# A nanobody against a DUF1330 domain-containing protein

The nanobody covers a mixed surface on a DUF1330 domain-containing protein from Litoribrevibacter. Helices carrying both charged and hydrophobic side chains lie beside a strand with exposed backbone, and acidic loops border the site. All structures and outcomes here are computed, so experiments could show different effects on binding.

Target sequence: MAYEIHVGVRVEDEAGYQAYREGMYPILQKYQGDFVFDLSVDKLLKSPLEEAVNRVFIIRFCDQAKKEAFFSDPEYLAVRQQYFEPSVGYSAMLRAYDVESGIEG

Starting nanobody: EVQLVESGGGLVQAGGSLGLSCSASGLTSIIDSMGWYRQAPGKQREFVARIYLNGITKYADTVKGRFTISRDNAKNTVYLQMNSLKPEDTAVYYCSSNTSEFENYWGQGTLVTVSS

This is the structural model for those sequences.
């Protein structure tokens, strides 16, 4: 069962956030993770969140254990501290769930 | 399970000072940032202050220069020093925590009443 997380963030420093994405992406791939959707949000029409977000993305891992390992990886945590924390003013996990494989359209 | 417990609320006169604290327990993920929100009766919850692991702080415009956020990483505790309090600061103050997995946790709230 694949595992997906839906995340919303408020990016306040675009260059710093881009550096975060560039630093984290190779590490994400090590854990068989990849972005499924990655959206720039111009206008927030309805939201239950405590603060506004301007970026929404979905990351898929091959399973939940890989997701947990990725977010515990010391190399990822260093990239997060250096680039994500200074660049993002708010973040929220919107949903997390198992995804059935083999669905065909 | 992560739990956030606020303390330090109470009644204070306008112009006075009050310190809040919030301790996190049950940690399963790295706490990325901790902060404070507040909700006055009949109003929406609003941002007050936040502090990140790297020491960066952010404040709402309405509290800049009067409130100071700090944290003790060894104790997973965040503090809010509130000075020059005004009646409009009266609210339930909620501790908030974000983890490295983008999870949000909230405390039960502590009431601060500022009398004129």
């Amino acid at each position: 069962m694949a595992y997906e997380i839906h995340v919303g963030v408020r990016v306040e420093d675009e260059a710093g956030y881009q550096a975060y994405r560039e630093g984290m992406y190779p590490i994400l791939q090590k854990y068989q993770g990849d972005f499924v959707f990655d959206l720039s949000v111009d206008k927030l029409l309805k939201s239950p969140l405590e603060e506004a977000v301007n970026r929404v993305f979905i990351i898929r891992f091959c399973d939940q254990a890989k997701k947990e390992a990725f977010f515990s990886d010391p190399e990822y945590l260093a990239v997060r501290q250096q680039y994500f924390e200074p660049s993002v003013g708010y973040s929220a996990m919107l949903r997390a769930y198992d995804v059935e494989s083999g669905i065909e359209g | 399970e992560v739990q956030l417990v606020e303390s330090g609320g109470g009644l204070v006169q306008a112009g006075g000072s009050l310190g809040l604290s919030c301790s996190a327990s049950g940690l399963t993920s790295i706490i990325d940032s901790m902060g404070w929100y507040r909700q006055a009766p009949g109003k929406q919850r609003e941002f007050v202050a936040r502090i990140y692991l790297n020491g960066i702080t952010k404040y709402a415009d309405t509290v800049k220069g009067r409130f100071t956020i700090s944290r003790d990483n060894a104790k997973n505790t965040v503090y809010l020093q509130m000075n020059s309090l005004k009646p409009e600061d009266t609210a339930v103050y909620y501790c908030s925590s974000n983890t490295s997995e983008f999870e949000n946790y909230w405390g039960q709230g502590t009431l601060v009443t500022v009398s004129s």

Numbering is sequential along each chain and follows no antibody scheme. Mutations always refer to the binder, and each variant is made from, and compared with, the best design so far.

## The binding loops along the helices and strand

The first variant is D32N+T99R. In CDR1, Asp32 forms a salt bridge with target Arg80 while lying against the like-charged Glu85; in CDR3, Thr99 only grazes Arg80. The variant ranks lower, and no reliable binding arrangement emerges. Removing an acid and adding a base near Arg80 may be electrostatically costly, though the mutations cannot be separated.

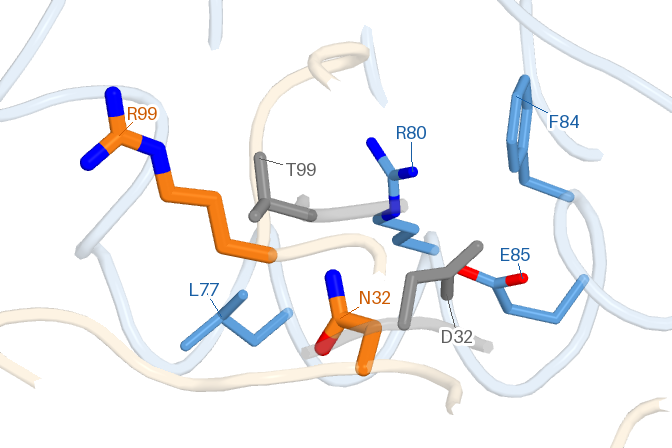
D32N+T99R near target Arg80 and Glu85, with old side chains gray, new ones orange and target residues blue. Dashes in these pictures mark polar contacts in a single prediction; the description keeps to bonds found in a majority of the models.

I30E+L53V alters Ile30 of CDR1, which rests on target Leu77, and Leu53 of CDR2, which brushes Glu85. Predicted affinity is essentially unchanged. Glu30 finds no lasting partner and Val53 remains marginal, suggesting that the Leu77 contact made by Ile30 is dispensable.

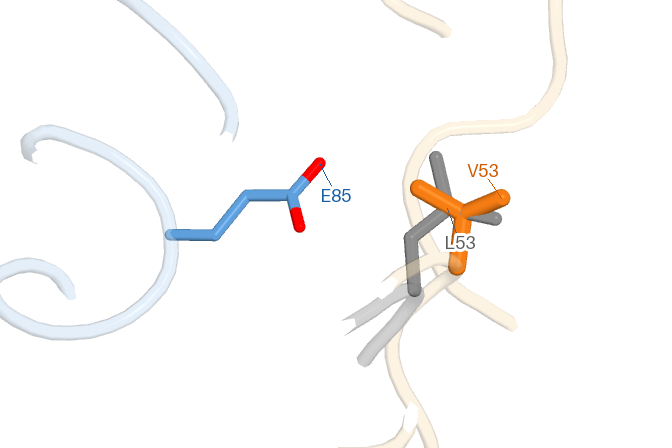
L53V beside target Glu85.

In K58R+S100V, the original CDR2 lysine pairs with target Glu12, and the CDR3 serine lies against Arg80, hydrogen-bonding to it through its own backbone. The modelled interface improves greatly, and both mutations are carried forward. Arg58 keeps the salt bridge and reaches target Gly89, while Val100 keeps the backbone bond and adds contact with Leu77. Binder Arg50 also engages target Glu51 and the Gly89 backbone, despite approaching Arg10. Better hydrophobic burial and a wider polar network could both contribute.

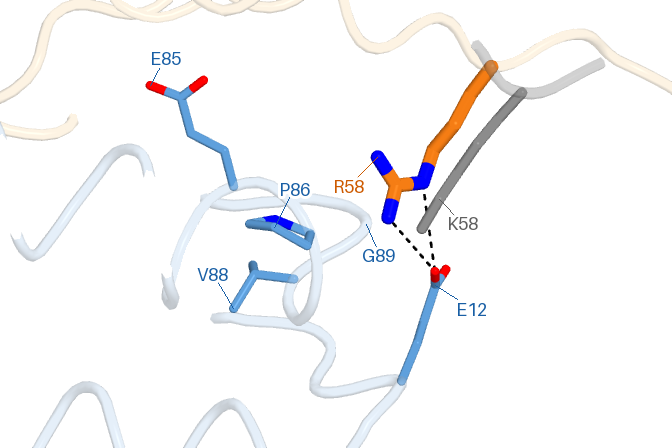
K58R with target Glu12, Pro86 and Gly89.

S33V+N98T replaces Ser33 of CDR1, which has no stable target contact, and Asn98 of CDR3, which hydrogen-bonds to Ser91 on the target strand. The calculation favors this variant, making it the best design so far. Val33 remains out of contact and Thr98 only skims Ser91, so the contacts do not explain the gain. These β-branched residues might help support the loops.

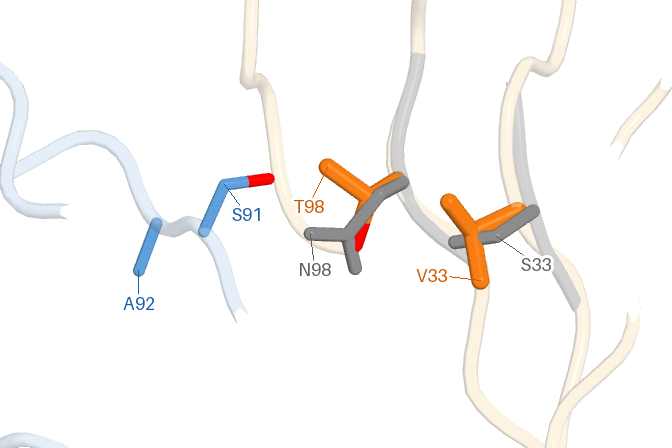
N98T+S33V near target Ser91 and Ala92.

## CDR2 contacts and the CDR3 pocket

Y52Q+I56Q changes two CDR2 residues. Tyr52 lies against target Glu85 and hydrogen-bonds to the Val88 and Gly89 backbone, while Ile56 covers Glu85 and Pro86. The pair is predicted to diminish binding. Gln52 bonds to Glu85 instead, Gln56 scarcely reaches Pro86, and binder Asn54 loses hydrogen bonds. Flexible amides probably cover this surface less well than the ring and branched chain.

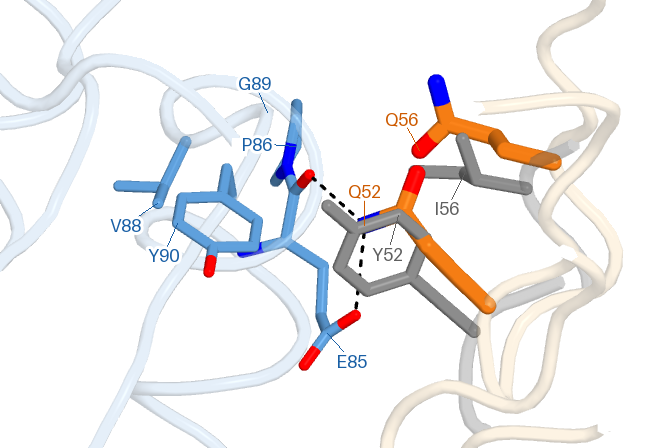
Y52Q+I56Q beside target Glu85, Pro86, Val88 and Gly89.

T98I+F102I falls within CDR3. Thr98 lightly contacts target Ser91, whereas Phe102 sits among Val7, Phe71, Arg80, Phe84, Ser91 and Met93, pairing its backbone with that of Met93. Predicted affinity is much lower. Ile98 remains peripheral, and Ile102 loses Phe71, Arg80, Phe84 and the backbone bond. Isoleucine appears too short to span this pocket.

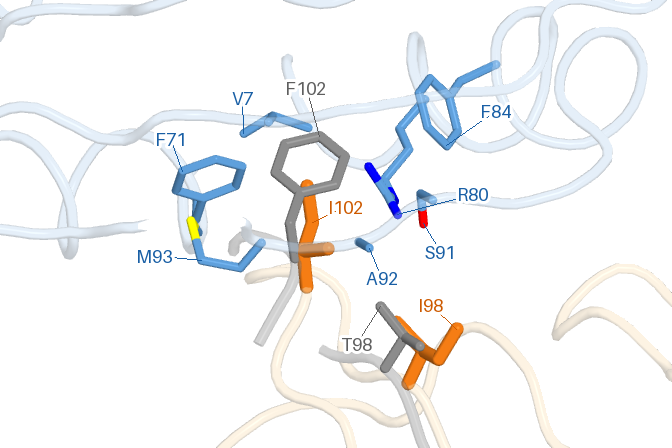
F102I+T98I among target Val7, Phe71, Phe84 and Met93.

R50Y+E103M replaces Arg50 of CDR2, which bonds to target Glu51 and Gly89 near the like-charged Arg10, and Glu103 of CDR3, at the fringe of Met93. The modelled interface deteriorates. Met103 gains contact with Met93, but Tyr50 offers only a hydrogen bond to Glu51, and binder Tyr52 loses its bond to Gly89. The lost salt bridge may outweigh any relief of repulsion.

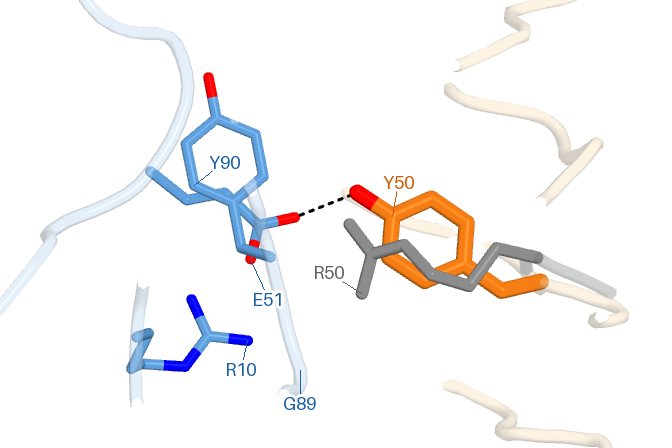
R50Y with target Arg10, Glu51 and Gly89.

I56W+F102I alters the isoleucine over target Glu85 and Pro86 together with the pocket phenylalanine. This variant ranks far lower. Trp56 retains only Pro86, and Ile102 again fails to reach Phe71, Arg80 and Phe84. A second large loss involving F102I points to the aromatic ring, although that mutation is never tested alone.

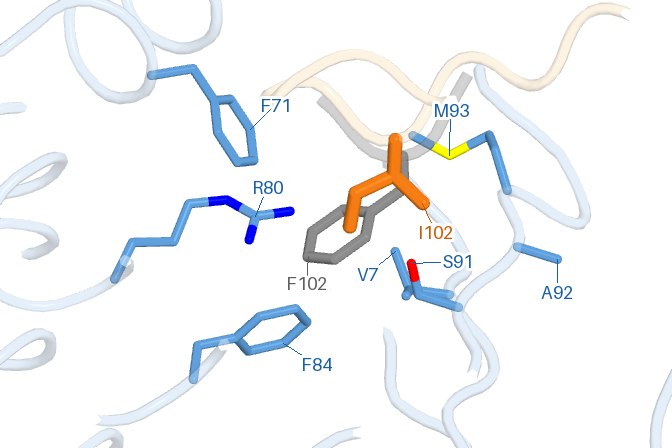
F102I with target Val7, Phe71, Arg80 and Phe84.

## Around target Glu85

L53R mutates only Leu53, which grazes target Gln81 and Glu85. It is disfavored by the calculation. Arg53 makes no persistent contact despite the nearby acid, and binder Asn54 loses hydrogen bonds to Gln81 and Glu85. The cost may come from disturbing the neighboring part of CDR2.

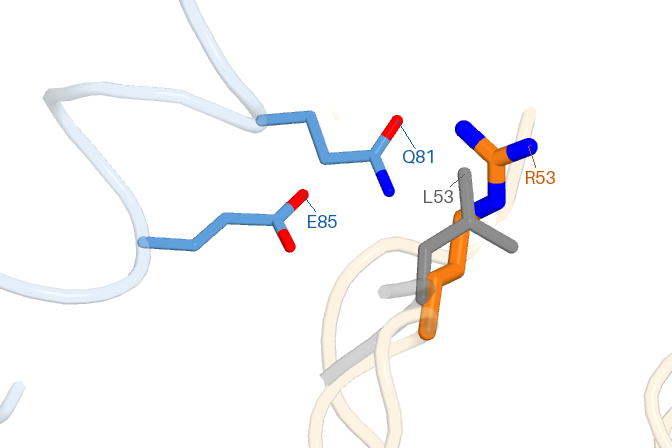
L53R near target Gln81 and Glu85.

I56V removes one carbon from the side chain covering target Glu85 and Pro86. Predicted affinity is lower. Val56 has no stable contact, and binder Asn54 loses its bond to the Gln81 backbone. In this setting, the extra reach of isoleucine seems useful.

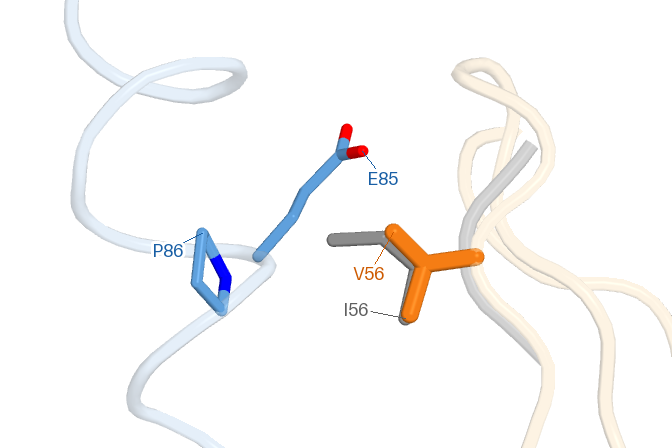
I56V beside target Glu85 and Pro86.

R58Y+V100I revisits two adopted residues. Arg58 pairs with target Glu12, bonds to the Pro86 backbone and contacts Gly89; Val100 nestles against Phe71, Leu77 and Arg80. The modelled interface deteriorates. Tyr58 bonds to the Glu85 backbone but cannot supply a salt bridge, and Ile100 loses Phe71. Either loss could account for the result.

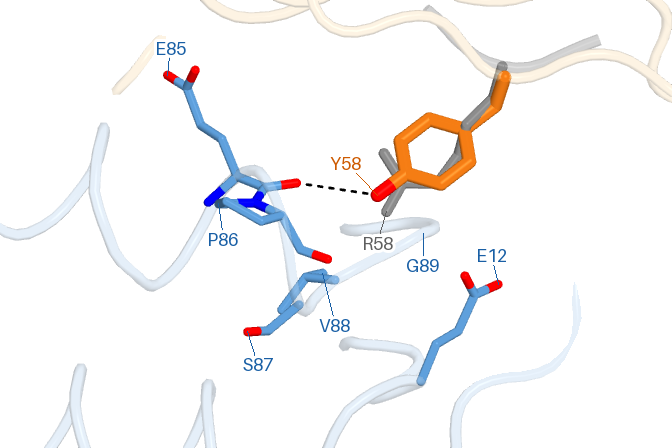
R58Y with target Glu12, Glu85, Pro86 and Gly89.

Y52R+N54T replaces the tyrosine bonded to the target's Val88 and Gly89 backbone and the CDR2 asparagine bonded to Gln81 and Glu85. The ranking hardly moves. Arg52 bonds to the Glu85 and Val88 backbone but approaches the like-charged Arg80, while Thr54 rests against Gln81 and keeps the Glu85 bonds. Gains and losses may cancel.

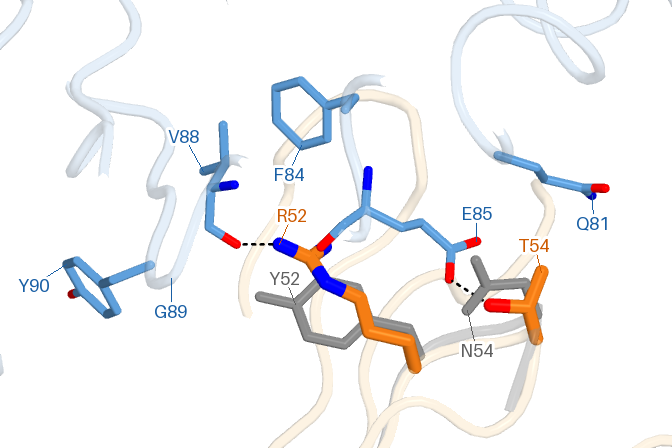
Y52R+N54T near target Gln81, Glu85 and Val88.

Y52R alone exchanges the same tyrosine, with its Glu85, Val88 and Gly89 contacts, while retaining binder Asn54. It is predicted to diminish binding. Arg52 again bonds to target Glu85 and Val88, but Asn54 loses bonds to Gln81 and Glu85. Threonine at position 54 therefore seems to have compensated for the arginine in the preceding variant.

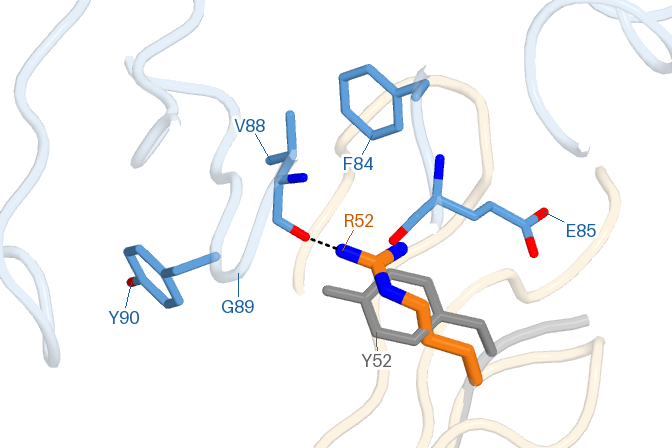
Y52R with target Glu85, Val88 and Gly89.

D32E+L53M lengthens the acid paired with target Arg80 and replaces the leucine at the edge of Gln81 and Glu85. Predicted affinity stays about level. Glu32 preserves the salt bridge and reaches Phe84, and Met53 meets Gln81, while binder Ile56 loses Glu85. Either acid apparently serves at position 32.

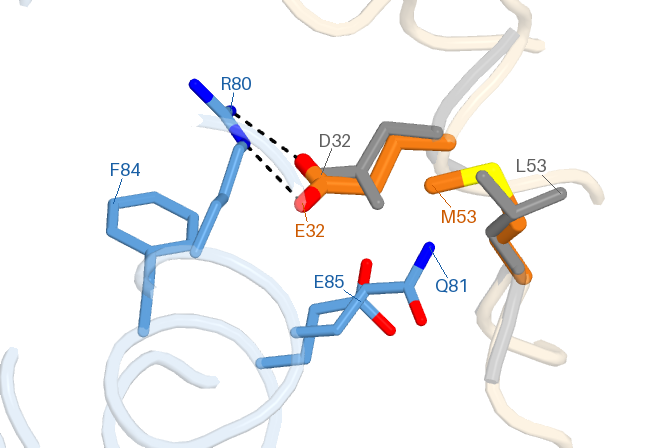
D32E+L53M near target Arg80, Gln81, Phe84 and Glu85.

N54G removes the side chain from a residue that hydrogen-bonds to target Gln81 and Glu85. The mutation is predicted to boost binding and is carried forward. Gly54 keeps only its backbone bond to Glu85, while binder Arg58 gains a bond to the Val88 backbone and Tyr52 loses one to Gly89. Glycine may let the loop turn with less strain, a benefit that contacts alone would not reveal.

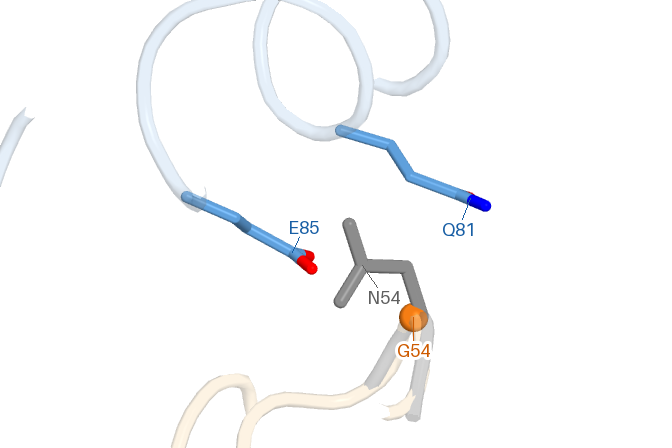
N54G beside target Gln81 and Glu85.

## Charged and polar contacts across the site

I56V+E101Q shortens the isoleucine over target Glu85 and Pro86 and neutralizes Glu101 of CDR3, which pairs with Lys67 and lies against Phe71. The calculation shows no clear preference. Val56 now retains Glu85, and Gln101 hydrogen-bonds to Lys67 and Glu68 while keeping Phe71. The earlier cost of I56V may be offset by glutamine or softened by binder Gly54.

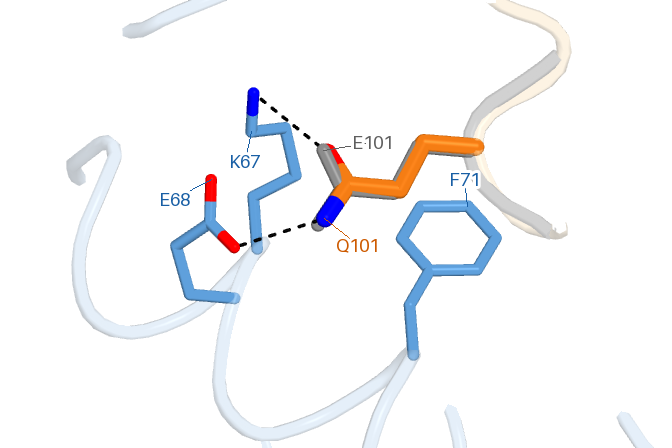
E101Q with target Lys67, Glu68 and Phe71.

D32S+G54D removes the acid paired with target Arg80 and adds one where glycine bonds to Glu85. The modelled interface deteriorates sharply. The binder shifts, with Ser32 bonding to the target's Met93 backbone and Asp54 meeting Pro48 and Arg95. Losing the Arg80 salt bridge and introducing a negative charge near Glu85 could each destabilize the original placement.

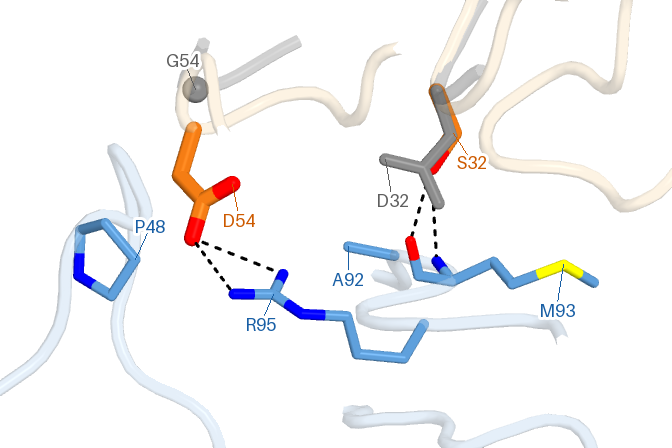
D32S+G54D near target Pro48, Met93 and Arg95, with the old binder laid onto the new pose.

R50Y+G54N replaces the arginine bonded to target Glu51 and Gly89 and restores asparagine at the glycine bonded to Glu85. It ranks lower. Asn54 recovers its former bonds, but Tyr50 merely rests on Gly89, and binder Arg58 loses contacts with Glu85 and Gly89. Both mutations may contribute, given the earlier results at these positions.

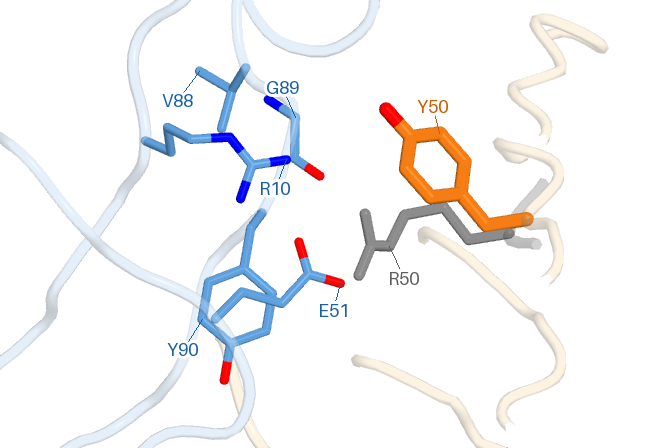
R50Y with target Arg10, Glu51 and Gly89.

Y52E+E101V changes the tyrosine contacting target Glu85 and Val88 and the glutamate contacting Lys67 and Phe71. The pair is strongly disfavored by the calculation. Glu52 loses the Val88 bond and sets its charge beside Glu85, while Val101 keeps only Phe71. Repulsion and the loss of a partner for Lys67 probably compound each other.

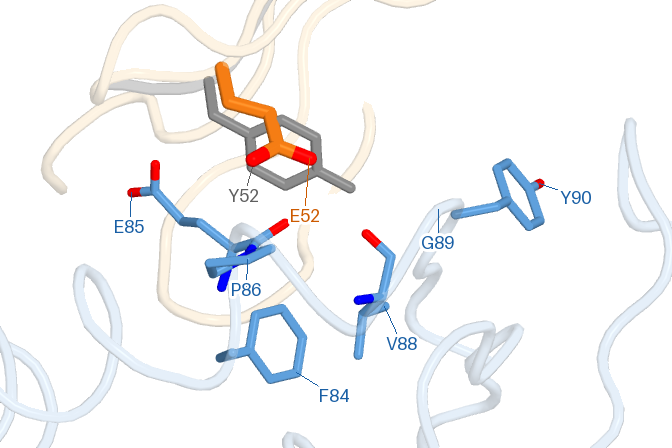
Y52E with target Glu85 and Val88.

## The interface as a whole

The best design overall carries S33V+N54G+K58R+N98T+S100V. It ranks far higher than the starting nanobody, and its interface is predicted with confidence.

Final nanobody: EVQLVESGGGLVQAGGSLGLSCSASGLTSIIDVMGWYRQAPGKQREFVARIYLGGITRYADTVKGRFTISRDNAKNTVYLQMNSLKPEDTAVYYCSSTTVEFENYWGQGTLVTVSS

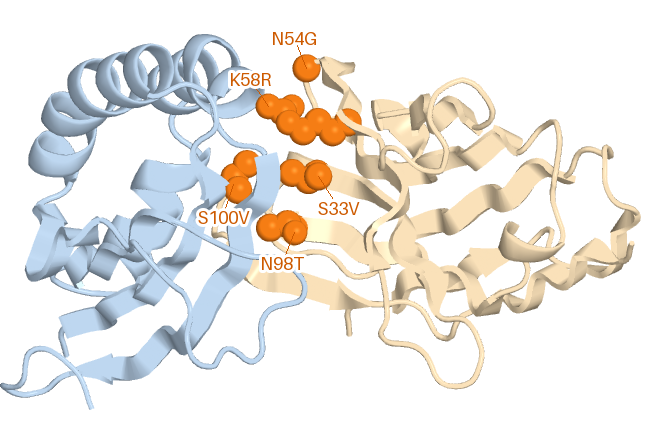
The final complex, with the target pale blue, the binder pale orange and side chains that differ from the start as orange spheres.

The predictions favor a hydrophobic center in CDR3, with Phe102 filling the pocket formed by target Val7, Phe71, Phe84 and Met93, and compact Val100 against Leu77 and Arg80. Around it, they favor complementary charges: an acid at binder position 32 for target Arg80, and arginines at 50 and 58 for Glu51 and Glu12. Binder position 101 appears to accept glutamate or glutamine opposite Lys67. Much of this evidence comes from paired mutations, so individual contributions remain inferences.

Along the target stretch from Glu85 to Gly89, the calculation prefers binder Tyr52 for backbone hydrogen bonding, Ile56 for coverage and glycine at 54. Away from the main contacts, it favors Val33 and Thr98 as a pair. It argues against a smaller aliphatic residue in the aromatic pocket, added acids at binder positions 52 or 54 near Glu85, arginine at 52 or 53 on its own, and changes that leave the target's Arg80, Glu51 or Glu12 without their charged partners.